Fitting a three-helix minibinder to a bacterial dehydratase

The target is hydroxymyristoyl-ACP dehydratase from Burkholderiales, possibly one domain of it: MHGRPGAAGGGGRVLERAGIARLIPHSGSMCLLARLEHWDAERIVCSATSHRDAANPLRTASGLLAPCAIEYAAQAMALHGALIGQEAGSAASPGFLASARGVQFHRLRLDDLAGELRIEAQRQAGDAQQILYHFRVQHAGQPVAEGRAAVVLNTPLSA
The binder is a minibinder of 84 residues, and this is the sequence it starts from: DKEIIEVIKKYAPYIFNPDKFLKDLSEEEKELVVYVIVFMNLMELNEEYKNEDSEMAKAIRKMLKEYEPKIEKMIEEYEKKKKQ

Co-folded model of the target and the binder:
Amino acid sequence: MHGRPGAAGGGGRVLERAGIARLIPHSGSMCLLARLEHWDAERIVCSATSHRDAANPLRTASGLLAPCAIEYAAQAMALHGALIGQEAGSAASPGFLASARGVQFHRLRLDDLAGELRIEAQRQAGDAQQILYHFRVQHAGQPVAEGRAAVVLNTPLSA
Amino acid sequence: DKEIIEVIKKYAPYIFNPDKFLKDLSEEEKELVVYVIVFMNLMELNEEYKNEDSEMAKAIRKMLKEYEPKIEKMIEEYEKKKKQ
């Protein structure tokens, strides 16, 4: 039996896209995140570059419009749930975005933003099946979108 | 739009109660579920923005119009493969 998860016990671990894709149900080009920057029990920070990618599956003839930022946040939250479950030794399977509320947009589109998107989600509340987050999507230190969203999980995260 | 509603009805219970269902989905079905979720969120945003005459309200409505045929085509292709 391989030992415990890494010596740090979570938080601060960096994952690239392939590692992220193993932890969430989104696969191939639908995995929108590029890198896990930081996480702990309350918060996750990811970065993404796929908003610039012409092959982004959410892209339309209009490009990649700002409401797609909600899906970026959803994937970060799903990843957060998977990391918490993995650290607790559970076989938790991350789910999908369940709802998004109070969303404010500060940009109209994403596909013309040079450089990375920064996605941050902060856990606020939840029951055994659903976790509520406050999320923030930024570019070059400037707001793109923020709001509240929930992710449905296969296995409860609370200990 | 009738087919989209049927797909939403089929997958909505699993979106809110996924623990039994997601393991049985093919990769194509998982992709379709993501588009359905995005579309459902756009419909909710559209309702929130329905009394606004803003660029964001126009963008949301434009996304709905652009995603609808994309989802319909995916459903059509899925049903075709399923039936042979």
């Amino acid at each position: 039996m391989h030992g415990r998860p890494g010596a740090a016990g979570g938080g601060g671990r960096v994952l690239e896209r392939a590692g992220i894709a193993r932890l969430i149900p989104h696969s191939g080009s639908m995995c929108l995140l590029a890198r896990l920057e930081h996480w702990d029990a309350e918060r996750i920070v990811c970065s993404a570059t796929s908003h610039r990618d012409a092959a982004n599956p959410l892209r339309t003839a209009s490009g990649l419009l700002a409401p797609c930022a909600i899906e970026y946040a959803a994937q970060a939250m799903a990843l957060h749930g998977a990391l918490i479950g993995q650290e607790a030794g559970s076989a938790a399977s991350p789910g999908f975005l369940a709802s998004a509320r109070g969303v404010q947009f500060h940009r109209l589109r994403l596909d013309d933003l040079a450089g990375e998107l920064r996605i941050e989600a902060q856990r606020q509340a939840g029951d055994a099946q659903q976790i509520l987050y406050h999320f923030r999507v930024q570019h070059a230190g400037q707001p793109v979108a923020e709001g509240r969203a929930a992710v449905v999980l296969n296995t409860p995260l609370s200990a | 739009d009738k087919e989209i509603i049927e797909v939403i009805k089929k997958y909505a219970p699993y979106i809110f109660n996924p623990d039994k269902f997601l393991k049985d989905l093919s990769e194509e079905e998982k992709e379709l579920v993501v588009y359905v979720i995005v579309f459902m969120n756009l419909m909710e945003l559209n309702e929130e923005y329905k009394n606004e005459d803003s660029e964001m309200a126009k963008a949301i409505r434009k996304m709905l119009k652009e995603y609808e045929p994309k989802i319909e085509k995916m459903i059509e292709e899925y049903e075709k493969k399923k039936k042979q």

The starting binder meets the target mainly through its third and fourth helices. On the target, the site combines loops (His26 to Met30, Pro57 to Ser62), a helix that includes Pro67, Ile70 and Glu71, and a strand that includes Phe96 and Ala98. Much of it is nonpolar: the binder's Val34 rests against the target's His26 and Met30, Val38 against Leu58 and Glu71, and Leu45 and Met56 against Pro67 and Phe105. One edge is polar, where the binder's Glu66 hydrogen-bonds with the target's Thr60 and Ser62. Nothing here was tested at the bench: the structures and the effects on binding are all computed by a model.

The first variant puts arginine in place of Glu55 and glutamine in place of Lys70, both on helix 4. Glu55 makes slight contact with the target's Leu108, and Lys70 lightly meets Pro57 and Arg59. Does the pair help? It is predicted to be strongly deleterious, so the template stays as it was. Arg55 now lies firmly against Leu108, while Gln70 has no lasting contact. The gain at 55 cannot explain the loss; the shorter, uncharged side chain at 70 may contribute, but the pair is not separated.

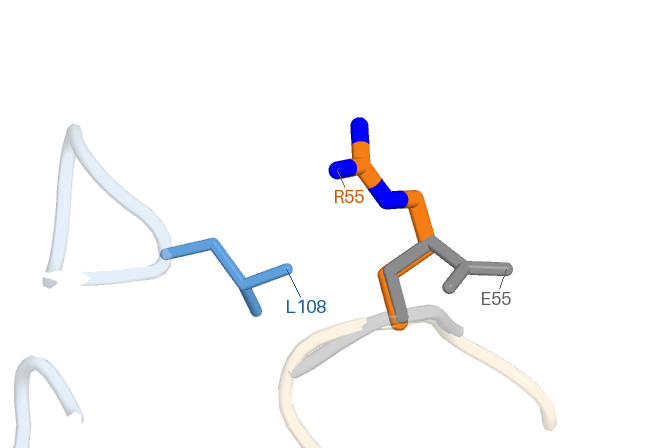
Glutamate (gray) to arginine (orange) at binder position 55, with the target's Leu108 in blue. Each close-up shows one of several predicted models, with close polar atoms joined by dashes; the text follows the consensus of the predictions, so the two can differ.

Next, serine replaces Asp19 on helix 2 and valine replaces Tyr35 on helix 3. Asp19 leans on the target's Asn154; Tyr35 covers Met30, Pro57 and Leu58, and its side chain hydrogen-bonds to the backbone of Pro57. Can the binder afford to give these up? The model says yes: the variant is predicted to be beneficial, and both mutations enter the template. Ser19 and Val35 keep only light contacts, but the binder's Glu31 now rests on Pro57, Asn17 hydrogen-bonds with Asn154, and Lys70 bonds to the backbone of Arg59. Perhaps the smaller valine leaves room for Glu31, though the two mutations came together.

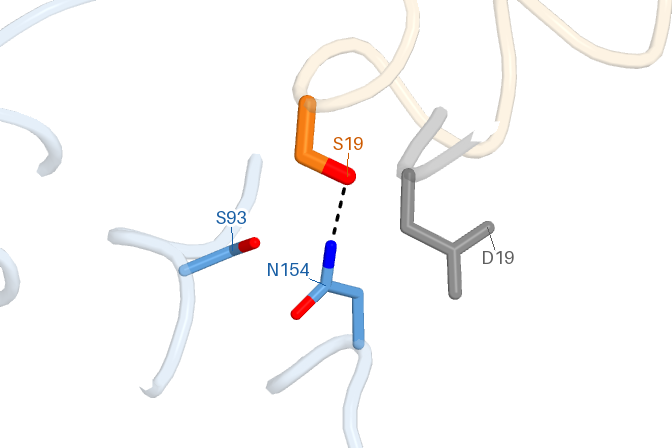
Serine in place of Asp19, with the target's Ser93 and Asn154.

Now take valine in place of Phe16, at the end of helix 1, and leucine in place of Lys30 on helix 3. Phe16 brushes the target's Phe96, and Lys30 has light contact with Pro25 and Ser27. Is more nonpolar surface at position 30 an advantage? This variant is predicted to weaken binding, and the template is kept. Leu30 does settle on His26, and the binder's Ile37 gains Phe96, but the hydrogen bonds from Asn17 to Asn154 and from Glu27 to Ser27 disappear. Losing those polar links may outweigh the added packing.

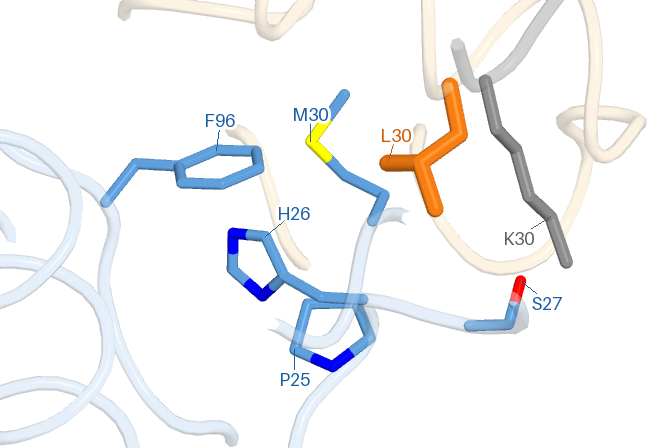
Leucine in place of Lys30, near the target's Pro25, His26, Ser27, Met30 and Phe96.

Valine in place of Phe16 returns, this time with serine in place of Ile60 on helix 4. Ile60 lightly meets the target's Pro67. How does the template respond to this partner? The pair is predicted to be strongly deleterious and is not adopted. The model cannot settle on a placement for the binder, so there are no new contacts to read. Small, polar serine may be a poor substitute for isoleucine beside a nonpolar proline, but valine at 16 could share the blame.

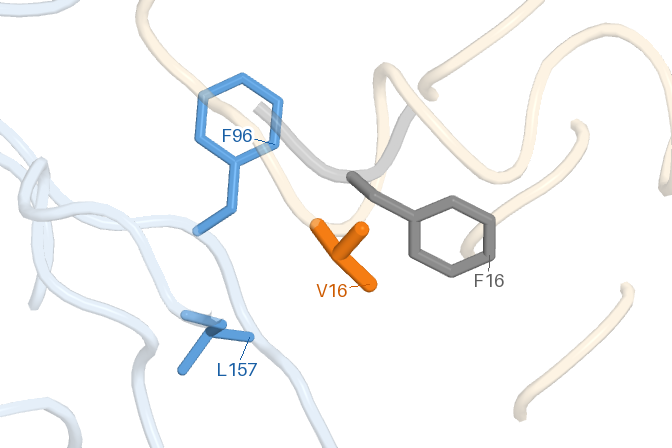
Valine in place of Phe16, with the target's Phe96 and Leu157.

The following variant has valine in place of Pro18 on helix 2 and asparagine in place of Glu66 on helix 4. Pro18 rests on the target's Phe96, while Glu66 contacts Thr60 and hydrogen-bonds with both Thr60 and Ser62. Would asparagine, still polar, be enough? The model predicts a strongly deleterious effect, and the template is unchanged. Again the binder has no trustworthy placement. Asparagine is shorter than glutamate and carries no charge, which may matter here, although the change at 18 cannot be excluded.

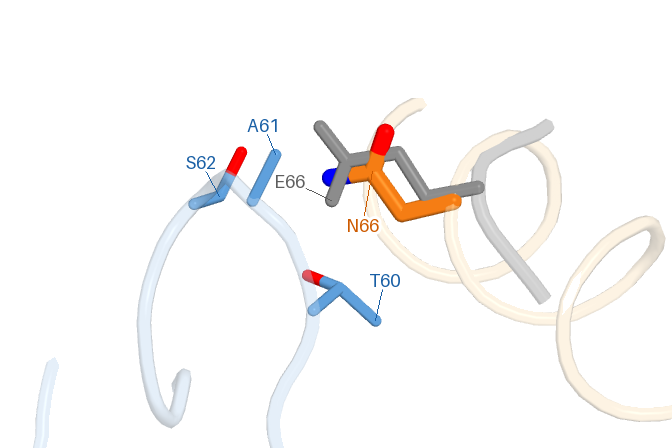
Asparagine in place of Glu66, with the target's Thr60, Ala61 and Ser62.

What if position 66 becomes large and aromatic instead? Tryptophan goes in place of Glu66, with its contacts to the target's Thr60 and Ser62, and leucine in place of Phe21 on helix 2, which has no steady contact with the target. Predicted binding is greatly weakened, so the template stands. The modelled position is once more unreliable. Bulky tryptophan cannot supply glutamate's charge beside these two hydroxyl-bearing residues, a plausible though unisolated cause.

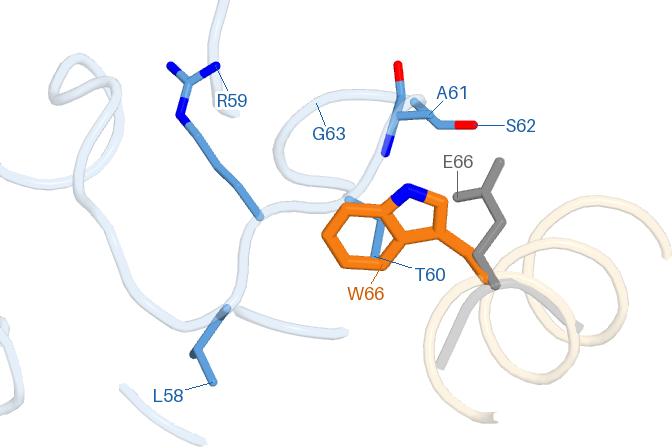
Tryptophan in place of Glu66, near the target's stretch from Leu58 to Gly63.

Tyrosine in place of Glu27 on helix 3 is paired with phenylalanine in place of Ile60 on helix 4. Glu27 hydrogen-bonds with the target's Ser27, and Ile60 has its slight contact with Pro67. Does extra aromatic surface pay off? The variant is predicted to be strongly deleterious and is set aside. Phe60 gains real contact with Pro67 and Phe105, and Ile37 reaches Phe96, yet Tyr27 only grazes Ser27. The lost hydrogen bond may cost more than the packing returns.

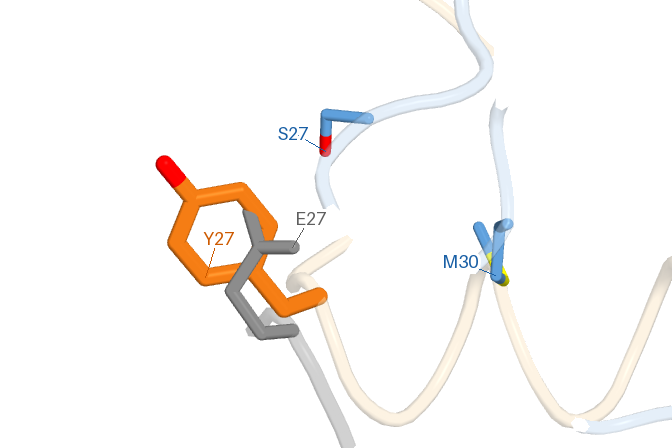
Tyrosine in place of Glu27, with the target's Ser27 and Met30.

Consider proline in place of Phe21 on helix 2, and asparagine in place of Tyr49 on helix 3. Phe21 lacks a steady contact; Tyr49 lightly touches the target's Val103 and Phe105. Is either aromatic ring needed? Together the changes are predicted to be about neutral, and the template is retained. The binder shifts: Leu22, Val33 and Ile37 all gather on Phe96, while Asn49 loses touch with the target and Asn17 loses its bond to Asn154. The gains around Phe96 may roughly offset the losses.

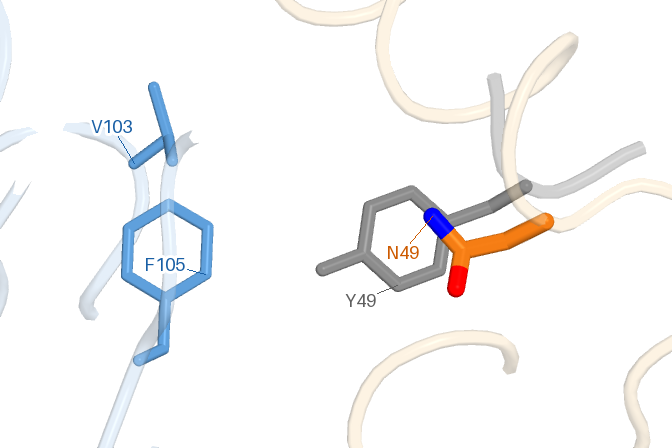
Asparagine in place of Tyr49, with the target's Val103 and Phe105.

Leucine in place of Ile37 on helix 3 is a gentle change, since Ile37 only grazes the target's Glu71. Methionine in place of Glu66 is less gentle, given the hydrogen bonds to Thr60 and Ser62. Can a flexible nonpolar chain serve at 66? Binding is predicted to weaken strongly, and the template remains. No dependable placement emerges. Methionine has neither the charge nor the hydrogen-bonding oxygens of glutamate, which may be why, with leucine at 37 a less likely contributor.

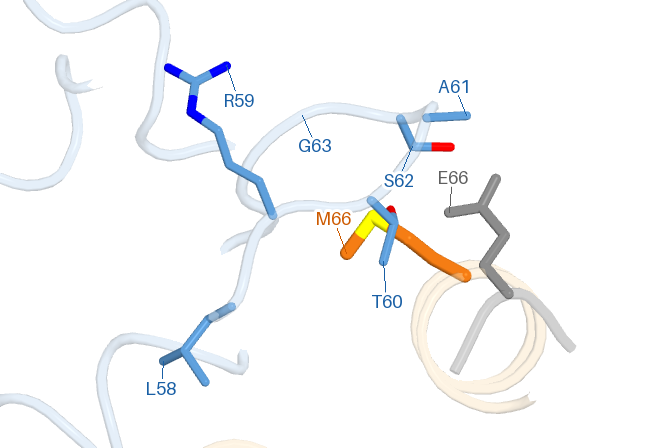
Methionine in place of Glu66, near the target's stretch from Leu58 to Gly63.

A subtler test uses glutamine in place of Glu66 and arginine in place of Lys70. Glu66 has the contacts already described, and Lys70 hydrogen-bonds to the backbone of the target's Pro57 and Arg59. Are such close substitutes tolerated? They are predicted to be strongly deleterious, and neither is carried forward. Yet Gln66 retains its contacts with Thr60 and Ser62. Arg70 keeps the bond to Pro57 but not to Arg59, and Asn17 and Glu31 lose their contacts elsewhere. These losses explain the size of the drop only in part; the missing negative charge at 66 may add to it.

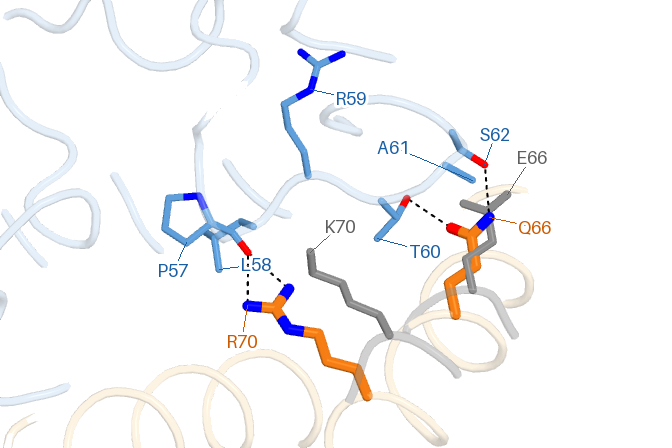
Glutamine in place of Glu66 and arginine in place of Lys70, with the target's Pro57 to Ser62.

Leucine in place of Phe16 now joins phenylalanine in place of Lys62 on helix 4. Phe16 brushes the target's Phe96, and Lys62 brushes Ser62. Do these greasy side chains improve the fit? The variant is predicted to be deleterious, and the template holds. Both new residues touch the target as lightly as the old ones. Elsewhere Leu45 gains Val103, while Glu48 and Tyr49 hydrogen-bond to the backbone of Gly102 and Val103; only Asn17's bond is lost. The contacts do not account for the decline, though phenylalanine is a poor polarity match for Ser62.

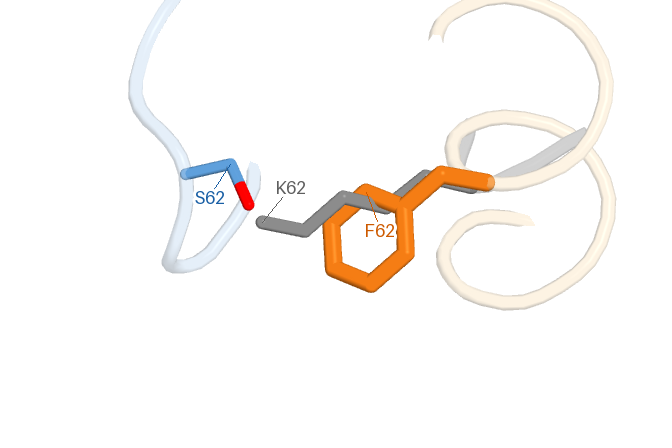
Phenylalanine in place of Lys62, with the target's Ser62.

Aspartate in place of Asn17, in the loop after helix 1, accompanies arginine in place of Glu66. Asn17 hydrogen-bonds with the target's Asn154, and Glu66 with Thr60 and Ser62. What does reversing the charge at 66 do? The prediction is strongly deleterious, so the template is untouched. The binder takes up a different pose, in which Arg66 lightly meets Ala98 and Val152 and Asp17 has no steady contact. The reversed charge may disfavor the original placement, but the mutation at 17 is a second possible cause.

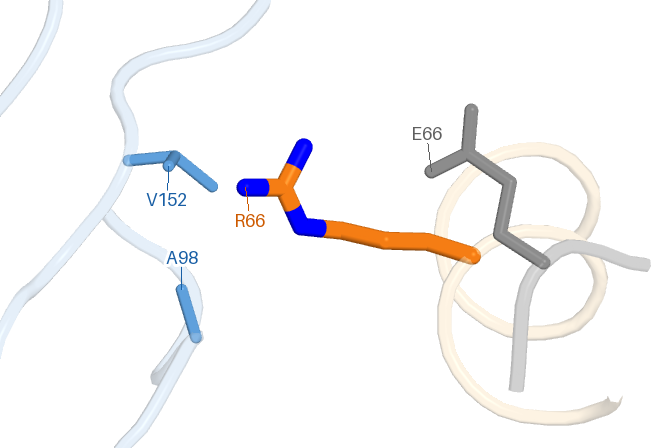
Arginine in place of Glu66, with the target's Ala98 and Val152.

Glutamine in place of Glu66 appears again, now with leucine in place of Tyr49, which lightly touches the target's Val103 and Phe105. Does glutamine fare better with this partner? No: the variant is predicted to be strongly deleterious, and the template stays. This time the model finds no reliable placement at all. Loss of charge at 66 is a shared feature of both glutamine variants and a reasonable suspect, but leucine at 49 also removes a polar hydroxyl.

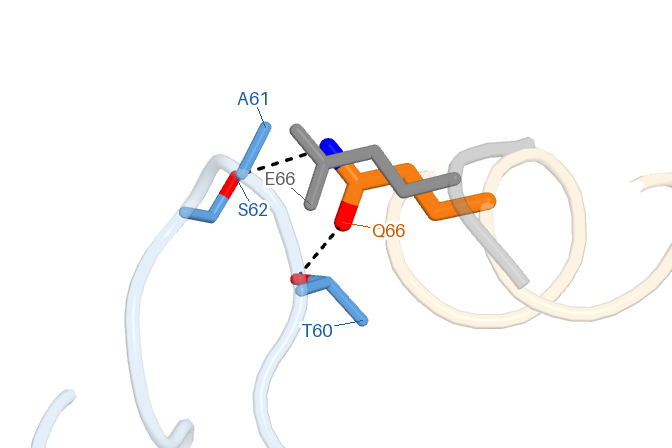
Glutamine in place of Glu66, with the target's Thr60, Ala61 and Ser62.

Alanine in place of Lys30 is tried with aspartate in place of Ala59 on helix 4. Lys30 lightly meets the target's Pro25 and Ser27; Ala59 lightly meets Leu65 and Leu108. Can the template absorb a lost charge at one site and a new one at the other? It is predicted to lose much of its binding, and both mutations are dropped. The binder adopts another pose, with Ala30 on Phe96 and Asp59 against Leu108. A charge placed among leucines may be costly, though the pair leaves this open.

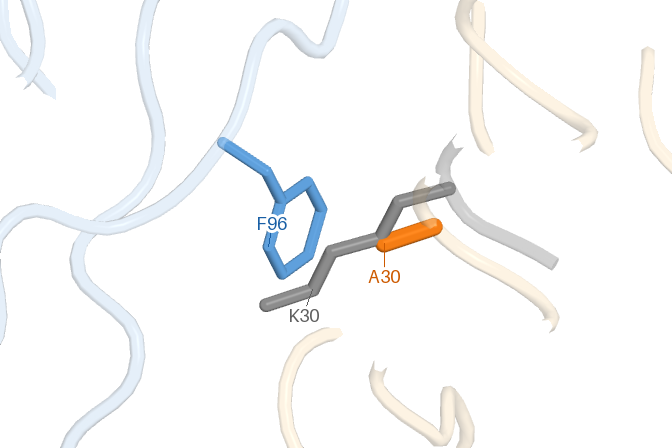
Alanine in place of Lys30, with the target's Phe96.

Finally, alanine replaces both Leu22 on helix 2 and Asn41 on helix 3. Leu22 rests on the target's Pro25, and Asn41 grazes Ile70. Is trimming these side chains harmful? On the contrary, the variant is predicted to strengthen binding, and both mutations join the template. Ala22 still rests on Pro25, and Ala41 now sits against Leu97. Phe16 gains Val152, and Pro18 gains Pro25 and Pro94, while Leu42 gives up Pro67. Nonpolar alanine may suit Leu97 better than asparagine does, but the share owed to each mutation is unknown.

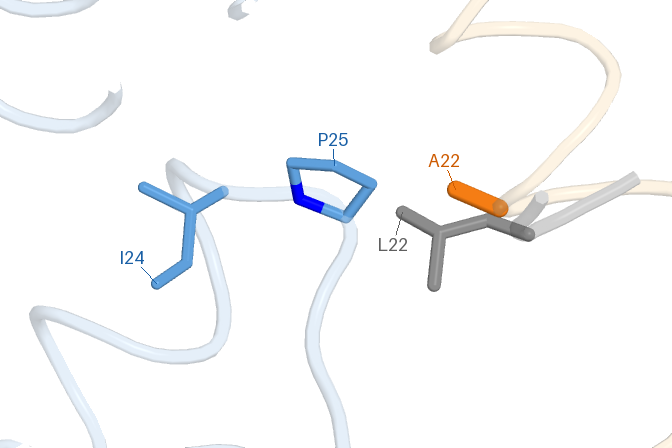
Alanine in place of Leu22, with the target's Ile24 and Pro25.

This last template is the best design overall, predicted to bind far more strongly than the start, and it carries serine at 19, alanine at 22, valine at 35 and alanine at 41: DKEIIEVIKKYAPYIFNPSKFAKDLSEEEKELVVVVIVFMALMELNEEYKNEDSEMAKAIRKMLKEYEPKIEKMIEEYEKKKKQ

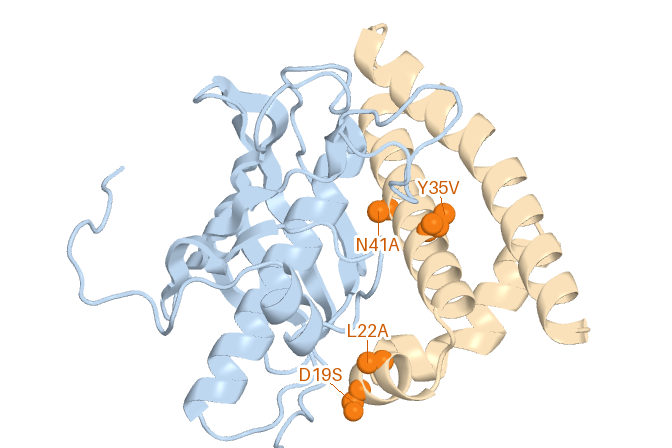
The whole final complex, target pale blue and binder pale orange, with the side chains that differ from the start as orange spheres.

What, then, does this target want from a binder? The predictions favor a nonpolar core: Val34 on the target's His26 and Met30, Ile37 on Phe96 and Leu97, Val38 on Leu58, and Leu45, Met56 and Met63 around Pro67. Small residues do well at 22, 35 and 41, though each arrived with a partner. Around this core, polar side chains appear to hold the edges: Glu27 and Lys30 at Ser27, Glu44 and Glu48 at the backbone of Ala100 and Gly102, and Lys70 at the backbone of Pro57 and Arg59.

Glutamate at 66 has the most consistent support. Asparagine, tryptophan, methionine, glutamine and arginine all accompany large predicted losses, always beside a second mutation, so the case is strong but not isolated. The predictions also favor keeping isoleucine at 60, lysine at 30 and phenylalanine at 16, with the same caution. Position 49 is less clear: asparagine there sits in a neutral pair, leucine in a harmful one. Above all, they advise against trading polar contacts at the edges for extra greasy surface, and against judging a mutation by its new contacts alone.